# Editing a minibinder against a Fusobacterium HEAT repeat protein

The surface this binder covered, on a HEAT repeat protein from Fusobacterium, was a patch of largely hydrophobic helical side chains bordered by charged residues and loops. The 74-residue minibinder lay across it with its first and third helices. All structures and binding effects here were computed, and none was measured in an experiment.

Target sequence: MKKKHSPKLINCVYDLAVMELDYMKEDEFFNIARKCTYALGYTNTPKAKEKLELLAKNENELIREYAIKQLNRHDFTDKDVEEQD

Starting binder: SRKRLNEKYKQLAEEFIEVIREKGIDVSVVDSFDMSGGISEEKFLEVLIRLRDVVAENPEVRDDYNMLLILVHP

This is the structural model for those sequences.
Amino acid sequence: MKKKHSPKLINCVYDLAVMELDYMKEDEFFNIARKCTYALGYTNTPKAKEKLELLAKNENELIREYAIKQLNRHDFTDKDVEEQD
Amino acid sequence: SRKRLNEKYKQLAEEFIEVIREKGIDVSVVDSFDMSGGISEEKFLEVLIRLRDVVAENPEVRDDYNMLLILVHP
Repeated sequence: MKKKHSPKLINCVYDLAVMELDYMKEDEFFNIARKCTYALGYTNTPKAKEKLELLAKNENELIREYAIKQLNRHDFTDKDVEEQD
Repeated sequence: SRKRLNEKYKQLAEEFIEVIREKGIDVSVVDSFDMSGGISEEKFLEVLIRLRDVVAENPEVRDDYNMLLILVHP
């Protein structure tokens, strides 16, 4: 089974989503946070699900809506990148 | 601020480049990018475009590439 997504990249995407919400709320770039939730849904791994669940509790109403939408669209059964044993 | 956003795009690019490099794949095609001080969204897209052929030849990094393309797709 091929690797799907690097956990470090998933963390970076989450950090981008959170940063935009804190610093660019007045900016037309709220679209970036939406894209981040879509990207996390696309990864479809348990780690991405964890990040979306955090975003679903965000103080921002729109990011909650975006995150919940992605949580409903995916089953998150793809395998996270494994450490070698 | 714009500085912090640019640093996050730099972090994304560098982390993906490191993912590719850790798999033993040559990424010298992006060595010309100066990412000191962060990069704009437009520059981040340019990095991804530059990496298109590398990713096409190395499907094990394709899923990460496609995830990152979502962030810059209109």

## Design 1: Glu15Thr

Glu15, in the binder's first helix, rested against target Lys8, Leu9 and Cys12. Swapping it for threonine left predicted affinity about the same. The smaller side chain reached the same three residues, and the starting design stayed.

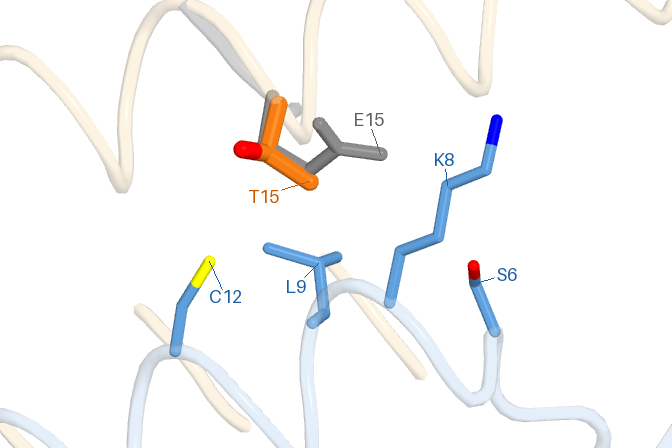
Glu15Thr, with the old side chain gray, the new one orange, and target Ser6, Lys8, Leu9 and Cys12 blue. Only one of the repeated predictions is pictured each time, with dashes for its possible hydrogen bonds; the text goes by what most predictions agree on, which may be fewer bonds.

## Design 2: Pro59Gln and Asn66Tyr

Binder Pro59 sat in a loop without a lasting target contact, while Asn66, in the third helix, hydrogen-bonded to target Tyr42. The pair of edits made little predicted difference and was dropped. The new tyrosine leaned on Tyr42, perhaps compensating for the lost hydrogen bond.

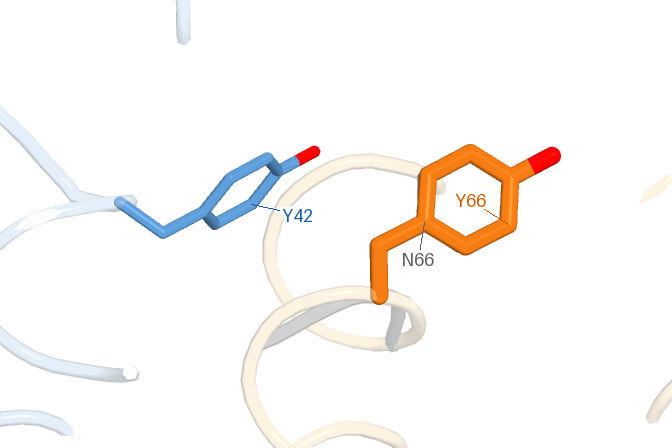
Asn66Tyr beside target Tyr42.

## Design 3: Glu15Ile

Isoleucine replaced the glutamate lying against target Lys8, Leu9 and Cys12. Predicted affinity increased, making this the best design so far. Ile15 kept those neighbors, and binder Lys8 gained a salt bridge to target Asp15, though a few contacts elsewhere disappeared. Since threonine had not helped, added hydrophobic surface probably mattered more than removing the charge.

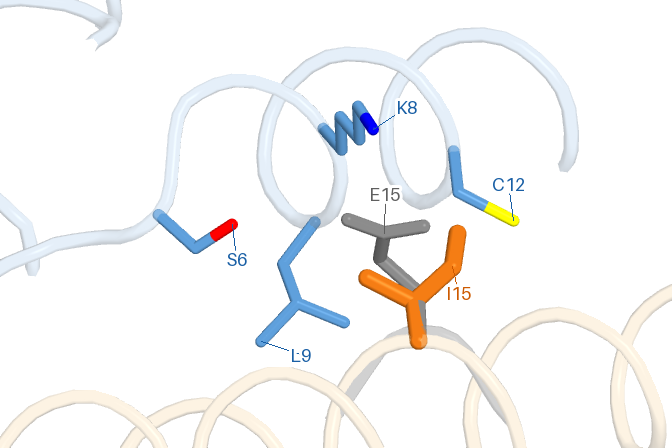
Glu15Ile with target Ser6, Lys8, Leu9 and Cys12.

## Design 4: Leu68Phe and Ile70Trp

In the third helix, binder Leu68 touched target Leu9, and Ile70 nestled against target Tyr38, Ala39 and Tyr42. Making both aromatic brought a large predicted loss. Phe68 had no stable partner, while Trp70 met target Lys35 and Tyr38 but left Ala39 and Tyr42. The rings may have been too bulky, although neither was tested alone.

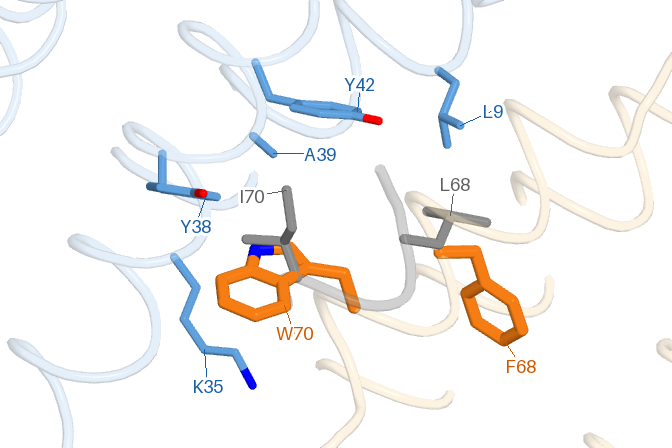
Ile70Trp and Leu68Phe among target Leu9, Lys35, Tyr38, Ala39 and Tyr42.

## Design 5: Arg4Asn, Gln11Val and Ile15Tyr

Along the binder's first helix, Arg4 contacted target Met19 and Glu20, Gln11 grazed target Cys12, and Ile15 covered target Lys8, Leu9 and Cys12. By the model, this variant was less likely to bind. Asn4 lost Glu20 and Tyr15 lost Leu9, so a poorer fit against that leucine was one possible cause.

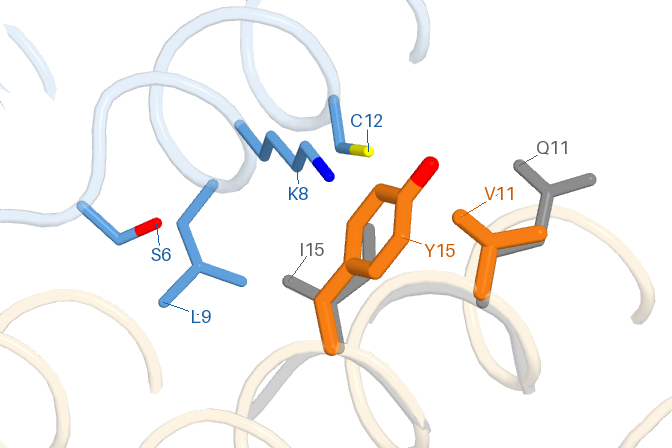
Ile15Tyr and Gln11Val near target Ser6, Lys8, Leu9 and Cys12.

## Design 6: Arg4Glu and Gln11Glu

Glutamate replaced both Arg4, which lay against target Met19 and Glu20, and Gln11, at the edge of target Cys12. The edits were predicted to strengthen binding and were carried forward. Both glutamates only brushed those neighbors. Binder Lys8 added packing against target Asp15 while binder Leu5 lost Met19, so the contacts offered no clear explanation.

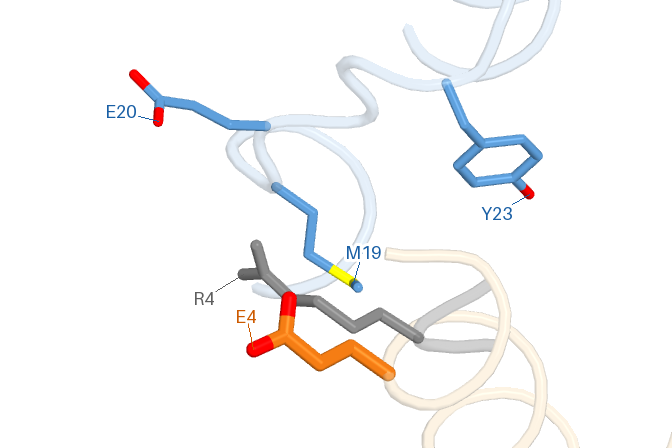
Arg4Glu beside target Met19, Glu20 and Tyr23.

## Design 7: Glu7Gln, Tyr9Phe and Leu12Ala

In the first helix, binder Glu7 had no regular partner, Tyr9 skimmed target Leu16 and Ile32, and Leu12 pressed on target Cys12. Predicted affinity decreased. Phe9 fell out of contact, Ala12 scarcely reached the target, and two third-helix contacts vanished. Thinner packing may have loosened the interface.

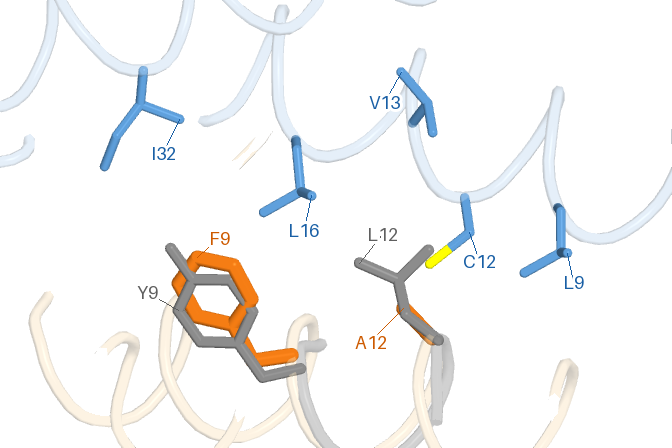
Leu12Ala and Tyr9Phe with target Leu9, Cys12, Val13, Leu16 and Ile32.

## Design 8: Glu4Leu

Binder Glu4, in slight contact with target Met19 and Glu20, became leucine. The prediction hardly moved, so glutamate stayed. Leucine only grazed Met19, probably burying too little surface to matter.

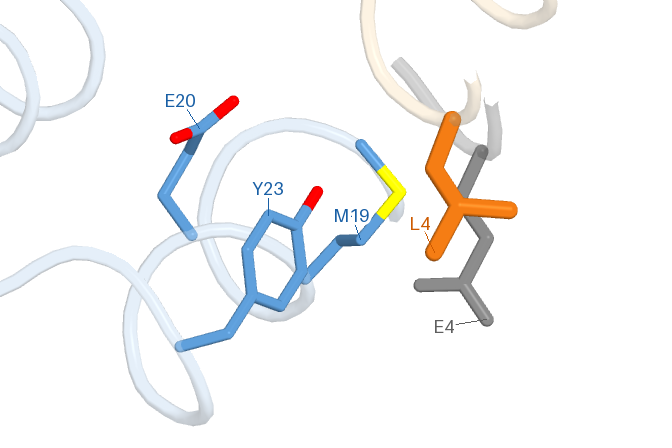
Glu4Leu near target Met19, Glu20 and Tyr23.

## Design 9: Leu12Arg, Val19Glu, Ile70Leu and Leu71Gln

Binder Leu12 touched target Cys12, and Val19 brushed target Ser6. On the third helix, Ile70 met target Tyr38, Ala39 and Tyr42, and Leu71 met target Val13, Lys35 and Cys36. The four edits made the design far less likely to bind, by the model, and it could not be placed reliably on the target. Making three hydrophobic residues charged or polar plausibly disrupted the interface.

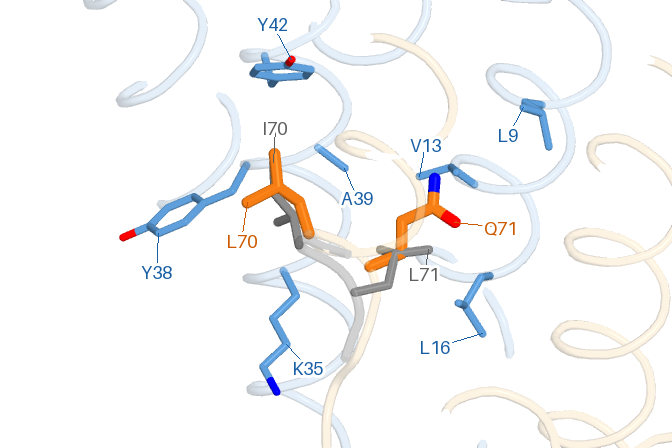
Ile70Leu and Leu71Gln laid onto the earlier design's pose, near target Val13, Lys35, Tyr38, Ala39 and Tyr42.

## Design 10: Glu22Lys, Leu45Ala and Asp64Leu

Binder Glu22 and Leu45, in the first and second helices, had no persistent target contacts. Asp64, in the third, hydrogen-bonded to target His5 and the Ser6 backbone and touched target Leu9. The result was a predicted gain, and all three edits joined the best design so far.

Leu64 traded hydrogen bonds for packing against target Lys4, His5, Ser6 and Leu9. Lys22 reached the target's acidic tail, forming a salt bridge with Asp85 and a hydrogen bond to the Gln84 backbone. Either the nonpolar burial or the charge pairing could have helped.

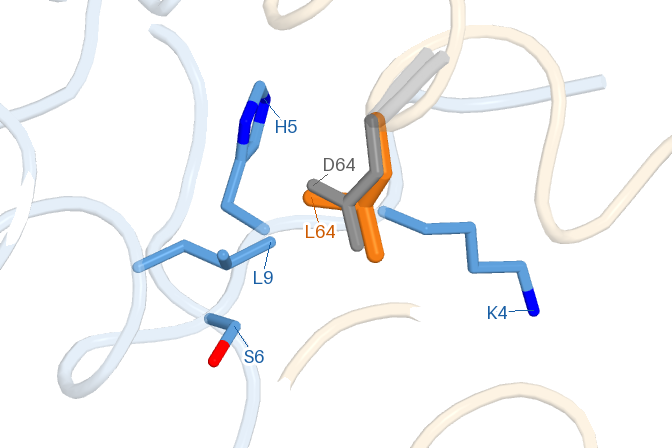
Asp64Leu against target Lys4, His5, Ser6 and Leu9.

## Design 11: Tyr9Arg, Ile70Thr and Leu71Met

Binder Tyr9 now rested on target Leu16, Ile70 on target Tyr38, Ala39 and Tyr42, and Leu71 on target Lys35 and Cys36. With all three replaced, predicted affinity fell sharply. Arg9 made only glancing contacts, Thr70 exchanged its packing for a hydrogen bond to the Ala39 backbone, and Met71 shifted to Ala39. Lost hydrophobic coverage was the likely cost.

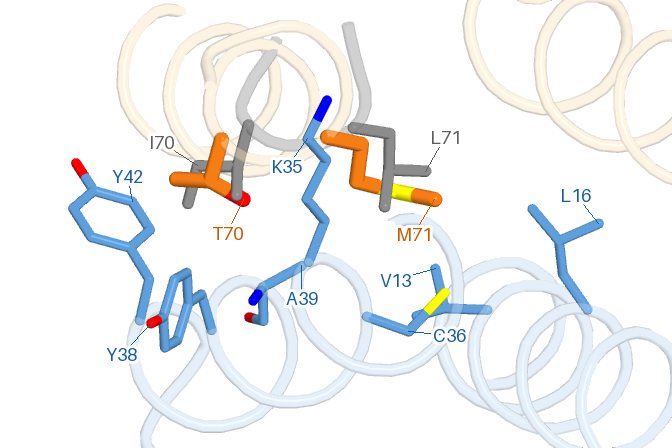
Leu71Met and Ile70Thr near target Lys35, Cys36, Tyr38, Ala39 and Tyr42.

## Design 12: Leu12Ala

Binder Leu12, which contacted target Cys12, was shortened to alanine on its own. Predicted binding was essentially unchanged, and leucine stayed. Ala12 only skimmed target Leu9 and Cys12, suggesting that bulk was dispensable here. The loss in design 7 may therefore have involved its other edits or its different background.

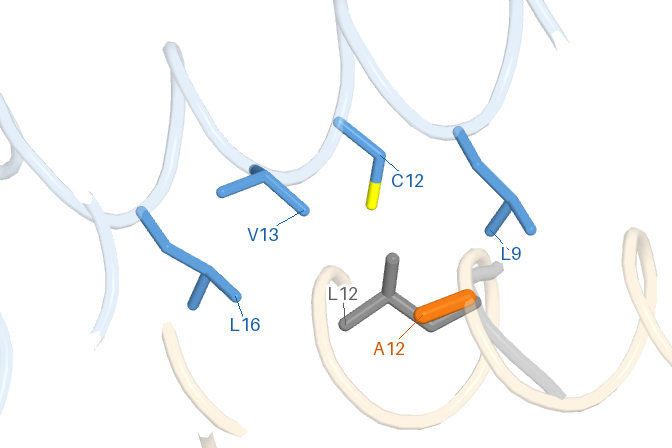
Leu12Ala facing target Leu9, Cys12, Val13 and Leu16.

## Design 13: Tyr9Gln and Glu60Gln

Glutamine replaced binder Tyr9, which lay on target Leu16, and the loop residue Glu60, which grazed target Lys4. This was predicted to weaken binding greatly. No reliable bound arrangement emerged. Losing the tyrosine ring was a plausible cause, though the edits were not separated.

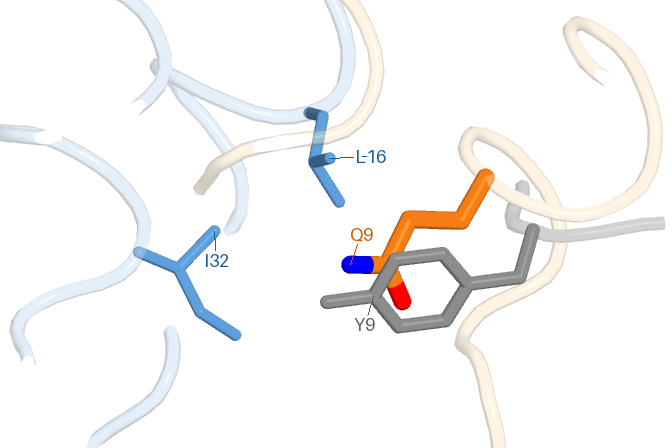
Tyr9Gln laid onto the earlier design's pose, with target Leu16 and Ile32.

## Design 14: Glu4Leu, Ile20Met, Tyr65Phe and His73Arg

Binder Glu4 brushed target Met19, while the helical residues Ile20 and Tyr65 had no lasting target partners. His73, in the binder's end loop, made a backbone hydrogen bond to target Lys35. By the model, this combination was more likely to bind, and it became the best design so far.

Leu4 found target Leu21, Arg73 kept the backbone bond, and Met20 and Phe65 remained off the interface. The new hydrophobic contact may have contributed, but Glu4Leu alone had been neutral earlier, so no single edit could take the credit.

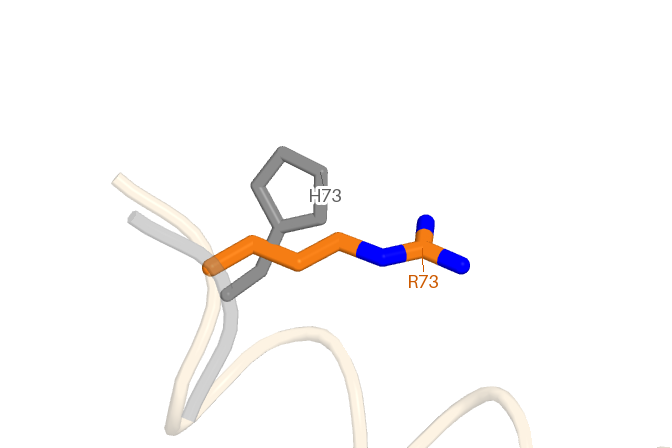
His73Arg, with no target residue close enough to be drawn.

## Design 15: Arg2Tyr and Leu64Met

Arg2, in the binder's opening loop, touched target Tyr23, and Leu64 sat against target His5 and Leu9. Predicted affinity held roughly level, and neither edit was kept. Tyr2 contacted target Met24 and hydrogen-bonded to target Glu28. Met64 retained leucine's partners and added target Lys4, apparently filling a similar nonpolar role.

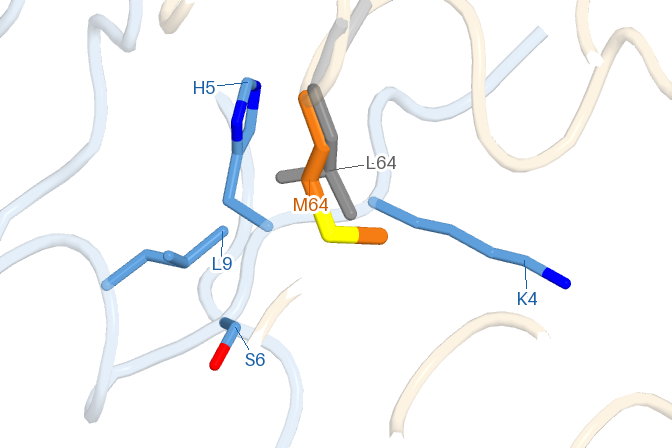
Leu64Met with target Lys4, His5, Ser6 and Leu9.

## Design 16: Leu5Met, Lys8Trp, Lys22Gln and Pro59Leu

Binder Leu5 touched target Met19, and binder Lys8 stretched across target Cys12, Asp15, Leu16 and Met19, forming a salt bridge with Asp15. Lys22 by now only grazed the target's tail, and Pro59 had no steady partner. A large predicted loss followed these edits.

Met5 reached more target residues and Trp8 kept lysine's neighbors, but the salt bridge disappeared, as did the contact between binder Tyr9 and target Leu16. Those losses may have outweighed the extra packing.

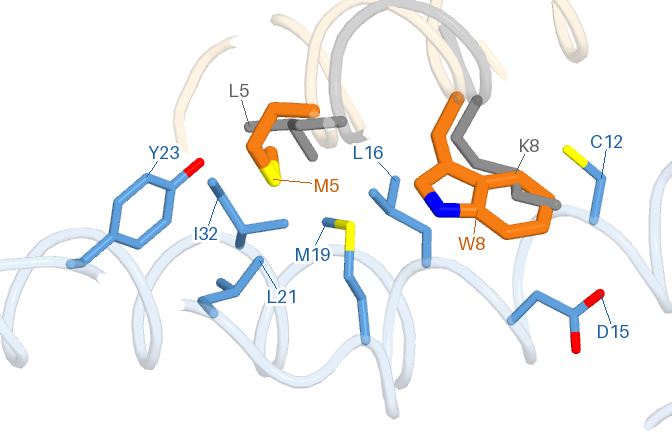
Lys8Trp and Leu5Met among target Cys12, Asp15, Leu16, Met19, Leu21, Tyr23 and Ile32.

## The best design overall

Design 14 came out on top, with much stronger predicted binding than the start. Relative to that sequence, it carried Arg4Leu, Gln11Glu, Glu15Ile, Ile20Met, Glu22Lys, Leu45Ala, Asp64Leu, Tyr65Phe and His73Arg.

Final binder: SRKLLNEKYKELAEIFIEVMRKKGIDVSVVDSFDMSGGISEEKFAEVLIRLRDVVAENPEVRDLFNMLLILVRP

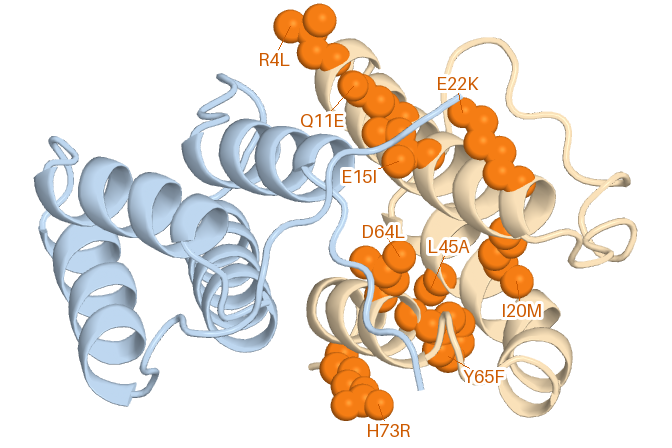
The final complex, with the target pale blue, the binder pale orange, and side chains that differ from the start as orange spheres.

## What this target wants from a binder

The predictions favored hydrophobic coverage from two helices. On the first, isoleucine at position 15, against target Lys8 and Leu9, was the only edit to give a predicted gain alone. The best design also kept binder Tyr9 on target Leu16 and binder Lys8 paired with target Asp15, with leucines at positions 4 and 5 beside target Leu21 and Met19. Position 12 tolerated alanine.

On the third helix, the favored arrangement kept Met67, Ile70 and Leu71 over the target patch running from Leu9 and Val13 to Lys35, Tyr38, Ala39 and Tyr42. Leucine or methionine suited position 64, and a lysine at position 22, near the target's acidic tail, was part of a predicted gain.

The predictions argued against replacing binder Lys8 or Tyr9, putting polar side chains at positions 70 and 71, or crowding positions 68 and 70 with aromatic rings. Each of these warnings came from combined edits, so the cost of any one substitution remained uncertain.